Nanobody design review: an RNA-binding S4 domain-containing protein

The starting design was a 121-residue nanobody (VHH), modelled against the strands, loops and C-terminal tail of an RNA-binding S4 domain-containing protein from Pseudomonadota.

Target sequence: MRIDKWLFFARFIKARSQAAALVEAGEVQLNGRVVSKTAQAVKIGDVLVFPTGKRWRQVEVLDLGSRRGPAPEARTLYRELEPPPRPEDDFL

Starting design: EVQLVESGGGVVQPGGSLRLSCAASGFKFSEYSMSWVRQAPGKGPEWVSAISFGGLFTYYADSVKGRFTISRDNSKNTLYLQMNSLRPEDTALYYCAKDPGFSRGGRYDISSQGTLVTVSS

This is the structural model for those sequences.
């Protein structure tokens, strides 16, 4: 499945064109590498990292889905990985 | 080898402005979120700001919101901090760093010299 479509189905982005714009801007990592192709394939087990308006998201793909469903259905498509720590918590 | 070189610090009056730069080399700059961290005399490090891989999303400590603007130019491997309405409490040594809390899950690696900002009348 296309990465822009999956971001839309999982309800991280309101519109598919906005999901495509996020990918084209170099804002999304797939398995630790920044991707720029909106048609980049996403598979079950992939890890995505991307910003949202207020925080970073790190998610594992659990399912590709078949539609942009309601929020409870969309949450079944991924598992939230532990959010990145705040910078002040990581100083040695 | 990873290098981050800060510049643009100096002495400025309260209410003044400075623009800091950070030249990056030795890594794929566009694949990392970046942060500014500052350290005032006699205090521990304080996170100031962070910016996303592509530069579209920016984050600020409450103490600097509305006064500071982080930006990046991935084509020049350079990170910036525009500091406006400076206050004496902004006096610190400013460092840029790869942001450890994004995708890489690590600690700040502050190995640079930083650039000194002094705000004093």

Numbering runs sequentially along each chain and follows no antibody scheme. The binder loop from S52 to L56 hydrogen-bonded to target E27, largely through its backbone, while binder E31 lay against target Q29 and V34. Binder S33, S52 and F102 gathered around target W56, and binder V37, P45, W47, Y108 and I110 met the target's tail at P87 and F91. All structures and outcomes here were computed, and none was measured by experiment.

Variant 1. F53K+G101V replaced a phenylalanine that rested on target E27, Q29 and V34, and a glycine that grazed target P84, P85 and D90. On the matter of this pair, predicted binding suffered badly, and the starting design remained the current lead. No reliable pose emerged, so contacts could not explain the loss, though removing a well-packed ring was a plausible cause.

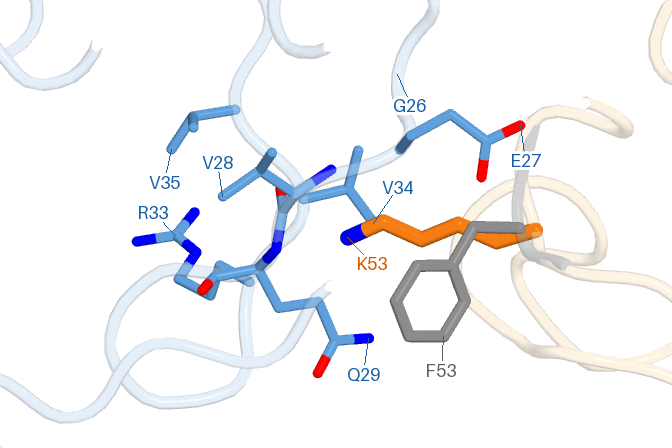
F53K is overlaid on the earlier design's pose near target E27, Q29 and V34, with the old side chain gray, the new one orange and target residues blue. Dashes in these pictures mark polar contacts in a single prediction; a bond that most other predictions lack is treated as absent in the text.

Variant 2. G54H+G101Y altered G54, whose backbone hydrogen-bonded to target E27, and the lightly engaged G101. In this binder, the pair sharply reduced predicted binding and was dropped. The variant could not be placed with confidence. Glycine allows tight turns, so the loop around target E27 may have had no room for histidine.

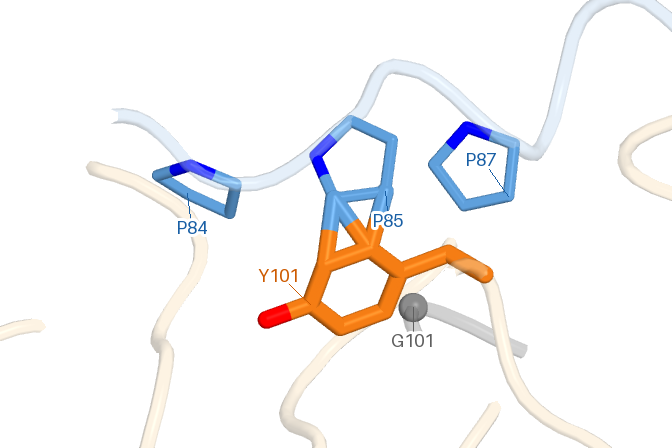
G101Y is shown with target P84, P85 and P87.

Variant 3. G101W+R107L changed the same G101 and an arginine that leaned on target L92. With these replacements, the modelled association seemed to hold, and the current lead stayed. Binder W101 gained packing and a backbone hydrogen bond with target W56, while L107 only brushed target F91. Binder V37 and P45 lost target F91, and binder Y59 lost target K54, so gains and losses may have cancelled.

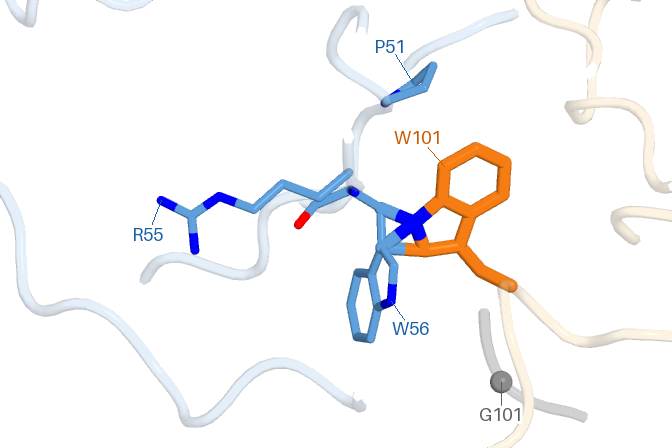
G101W is shown with target P51, R55 and W56, the old binder superposed on the new pose.

Variant 4. F57Y+G101F modified a ring lying on target L22, P51, T52 and G53, along with the glycine beside the target's tail. As for this pair, predicted binding was essentially unaffected, and neither replacement was kept. Binder Y57 had the same partners, suggesting that its hydroxyl added little, and F101 scarcely reached target W56 and P84.

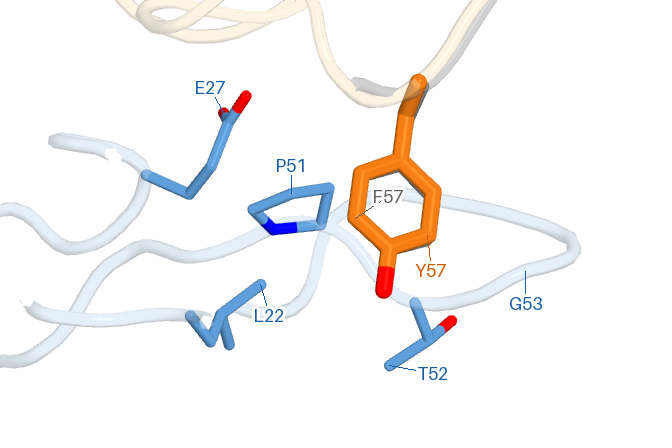
F57Y is shown among target L22, E27, P51, T52 and G53.

Variant 5. E31D+G101I shortened a glutamate that touched target V34 and bonded through its backbone to target Q29, and gave G101 a branched side chain. In this binder, the pair boosted predicted binding, and the variant became the current lead. Binder D31 kept the Q29 bond, met target R33 and hydrogen-bonded to the V34 backbone, while I101 settled on target W56. Binder G54 also gained a backbone bond to target G26, and F57 reached target E27. A better-placed acid, added hydrophobic cover or both could have been responsible.

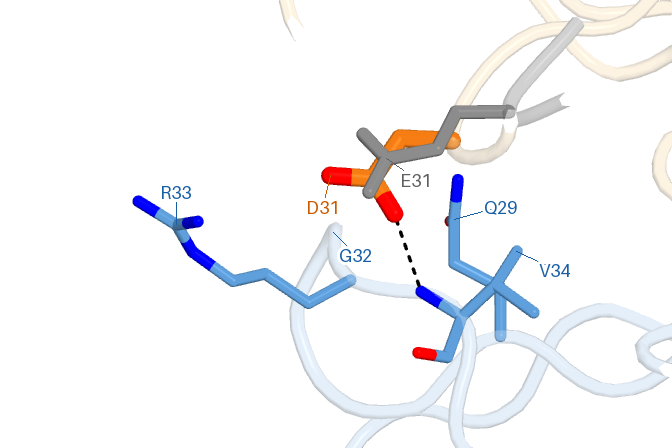
E31D is shown with target Q29, G32, R33 and V34.

Variant 6. S33V+I101M replaced a serine that now had no steady partner and the isoleucine on target W56. With both changes, the modelled association seemed to improve, making this the current lead. Binder V33 and M101 each lay against target W56, although binder W47 lost target P87. Fuller nonpolar enclosure of the target's indole ring was the likely benefit.

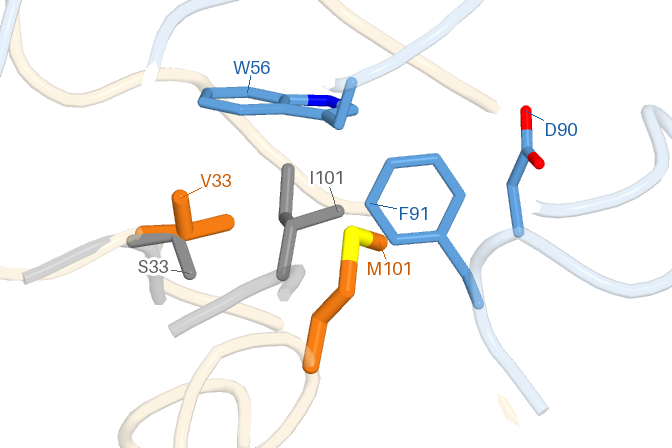
S33V+I101M is shown with target W56, D90 and F91.

Variant 7. L56W+Y108I changed a leucine that contacted target A25 and E27, and a tyrosine by then only skimming target F91 and L92. On the matter of these replacements, computed binding was about the same, and the current lead stood. The new tryptophan extended to target A21 and L22, and I108 rested on target F91, but binder F57 lost target E27. The extra reach along the target's helix apparently offered little net benefit.

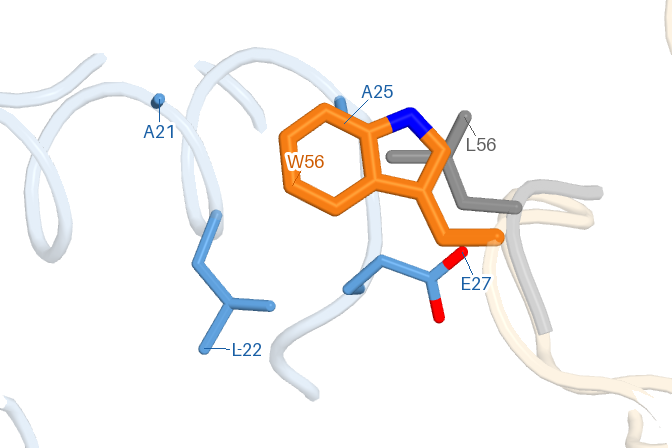
Binder L56W is shown with target A21, L22, A25 and E27.

Variant 8. F53L+M101V shrank a ring spanning target E27, Q29, V34, V49 and W56, and the methionine on target W56. In this binder, the pair greatly reduced predicted binding and was discarded. Binder V101 still touched target W56, but L53 retained only target E27, and binder D31 lost its R33 packing and V34 bond. Leucine probably could not cover the patch that the flat ring had filled.

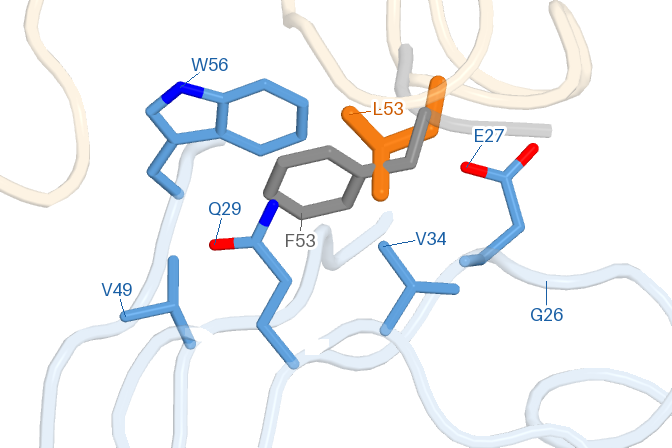
F53L is shown with target E27, Q29, V34, V49 and W56.

Variant 9. G55V+Y59W replaced a glycine whose backbone bonded to target E27 and a tyrosine that both touched and hydrogen-bonded to target W56. With this pair, the modelled association seemed to deteriorate severely, leaving the current lead in place. Binder V55 kept its backbone bond, and W59 lay on target P51 and W56 without the hydrogen bond. Binder G54 lost target G26. Strain in the turn or the missing hydroxyl could have been the cause.

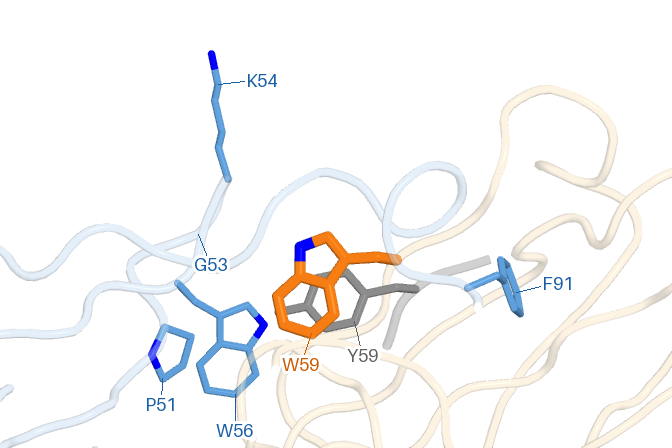
Y59W is shown with target P51, G53, K54, W56 and F91.

Variant 10. F53I+G54Y changed the ring that bridged target E27, V34 and W56, and the glycine bonded to target G26 and E27. As for these neighbouring replacements, predicted binding suffered heavily, and neither was retained. No dependable pose was available to interpret, but the result resembled the earlier losses involving either position.

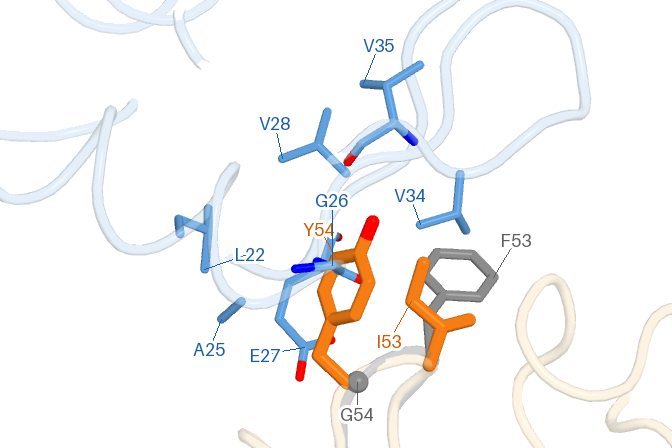
F53I+G54Y is overlaid on the earlier design's pose near target A25, G26, E27 and V34.

Variant 11. S52H+Y59T replaced a serine hydrogen-bonded to target E27 and the tyrosine bonded to target W56, both of which lay against that tryptophan. In this binder, the pair strongly reduced computed binding and was set aside. Binder H52 bonded to target E27 and touched target F50, P51 and W56, but T59 hardly reached the target and binder F53 came off W56. Histidine may have crowded the loop, while threonine seemed too short.

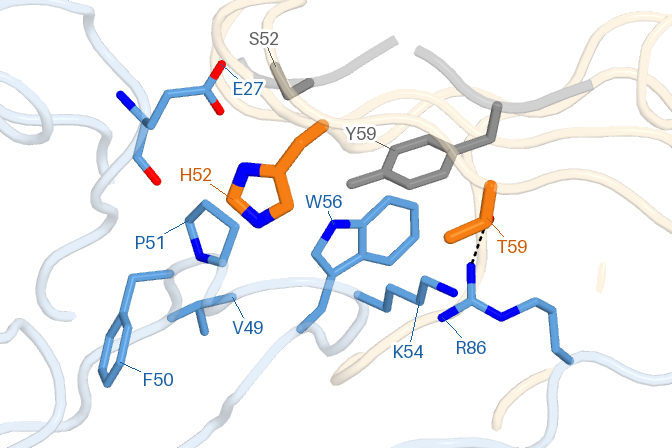
S52H+Y59T is shown with target E27, F50, P51, K54 and W56.

Variant 12. K28T+D31N removed the charges of a lysine at the fringe of target R33 and an aspartate salt-bridged to it. With both replacements, the predicted association seemed to hold, and the current lead was unchanged. Binder T28 had no stable partner, and N31 lost the salt bridge but kept the bonds to target Q29 and V34. Binder W47 picked up target P87 and E88. The hydrogen bonds may have mattered more than the charge, or removing the lysine may have compensated.

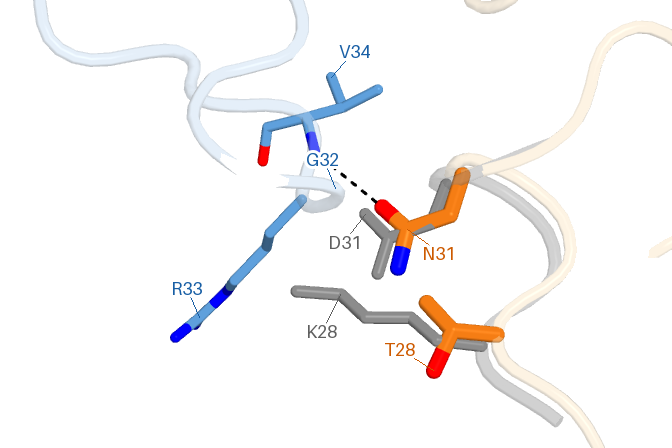
K28T+D31N is shown with target G32, R33 and V34.

Variant 13. D31E+F102Y lengthened the aspartate engaging target Q29, R33 and V34, and added a hydroxyl to the ring on target V49 and W56. On the matter of this pair, predicted binding suffered, and it was not carried forward. Binder Y102 reached target P84 and bonded to the target W56 backbone. Binder E31 kept the salt bridge but lost the hydrogen bonds to Q29 and V34, which may have outweighed that gain.

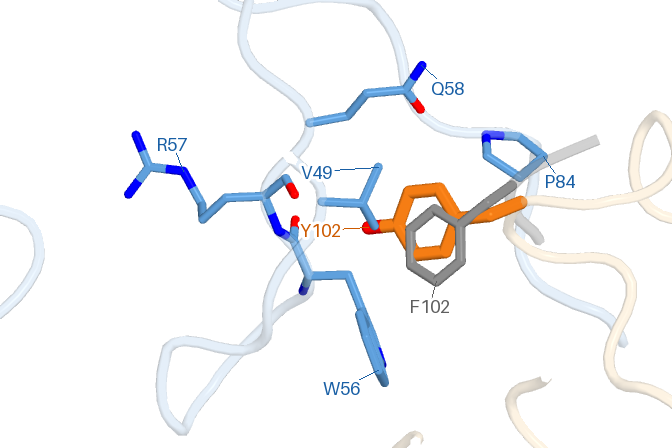
F102Y is shown with target V49, W56, R57, Q58 and P84.

Variant 14. D31E+M101G returned the same aspartate, and the methionine on target W56, to their starting identities. In this binder, the reversions reduced predicted binding, so the current lead stayed. Binder E31 again lacked the bonds to target Q29 and V34, G101 no longer reached target W56, and binder Y59 lost its bond to that tryptophan. Both sites probably contributed.

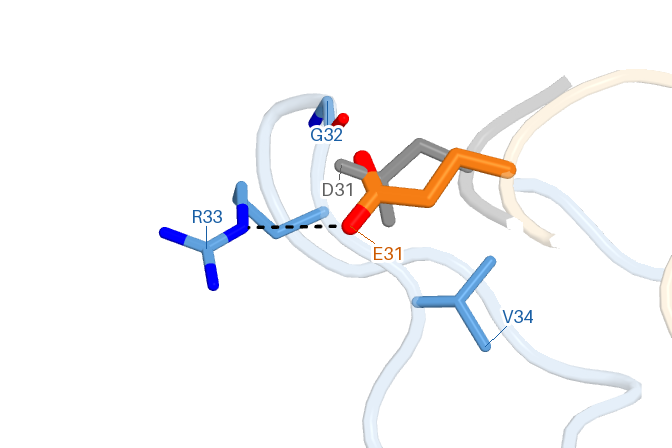
D31E is shown with target G32, R33 and V34.

Variant 15. D31G+Y59F removed the side chain engaging target R33 and V34, and the hydroxyl of the tyrosine bonded to target W56. With these changes, the modelled association seemed to deteriorate greatly, and they were dropped. Binder G31 made only glancing contact, while F59 rested on target K54 and W56 without a hydrogen bond. Losing polar anchors on both sides of the central loop was the likely reason.

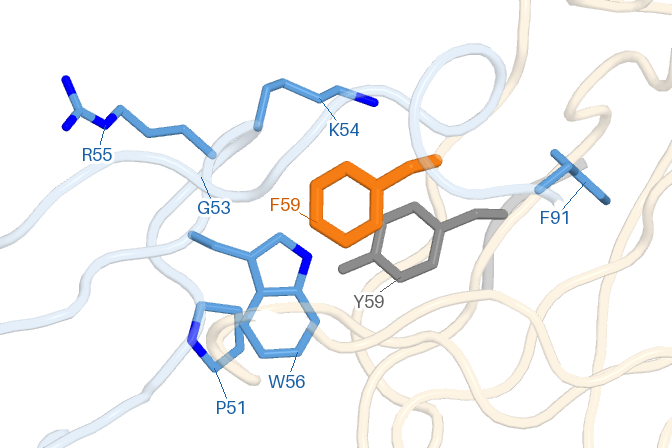
Y59F is shown with target P51, K54, R55 and W56.

Variant 16. P100M+M101I replaced a proline with no lasting target contact and the methionine on target W56. As for this pair, predicted binding improved, and the variant became the current lead. Binder M100 also lacked a steady partner, and I101 stayed on target W56. Elsewhere, binder W47 gained target P87, F102 gained target P84, and the G105 backbone bonded to target D90. The benefit was probably indirect, perhaps because the loop could settle differently without proline.

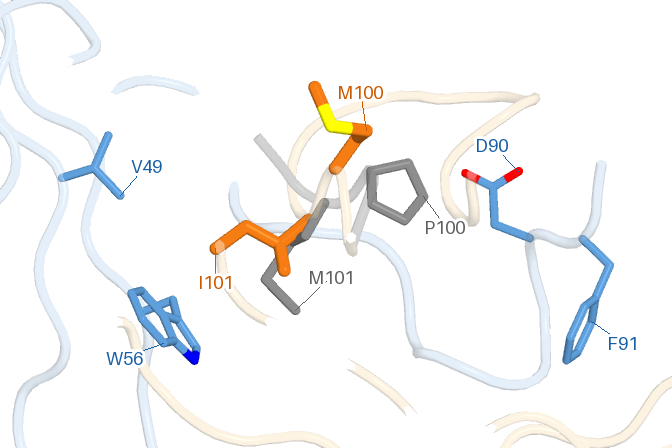
P100M+M101I is shown with target V49, W56, D90 and F91.

The best design overall was variant 16, which differed from the start by E31D+S33V+P100M+G101I. Its interface was modelled with confidence, and its predicted binding was far better than that of the starting design.

Final design: EVQLVESGGGVVQPGGSLRLSCAASGFKFSDYVMSWVRQAPGKGPEWVSAISFGGLFTYYADSVKGRFTISRDNSKNTLYLQMNSLRPEDTALYYCAKDMIFSRGGRYDISSQGTLVTVSS

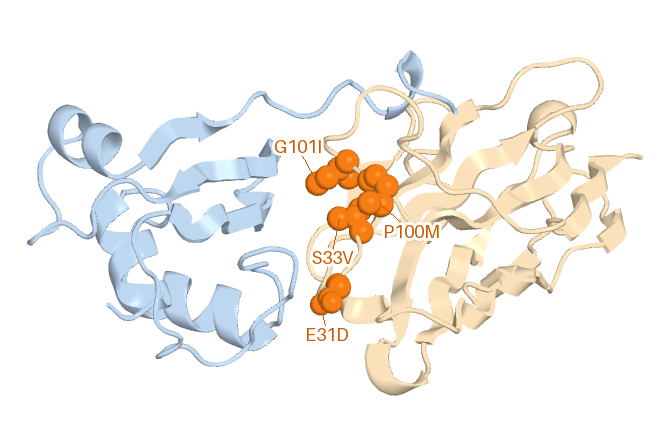
The whole final complex is shown with the target pale blue, the binder pale orange and the side chains that differ from the start as orange spheres.

Because every variant paired two replacements, the preferences at single positions remained inferences. The predictions favored a binder that cradled target E27 with a small S52 and the backbone of G54, G55 and L56, with aromatic F53 spread across the adjacent surface. Around target W56, they favored valine at binder position 33, isoleucine or methionine at 101, a hydrogen-bonding tyrosine at 59 and the ring of F102. At binder position 31, they favored a short polar side chain able to bond to the target V34 backbone, either aspartate or, alongside K28T, asparagine. The target's tail was held by binder V37, P45, W47, G105, R107 and Y108, possibly helped by methionine in place of proline at 100.

The predictions argued most strongly against replacing binder F53 or Y59, or adding bulk at binder positions 52, 54 and 55, since every variant that did so fared far worse. They also disfavored glutamate or glycine at 31, and showed no net gain from larger aromatics at binder positions 56, 57 or 101.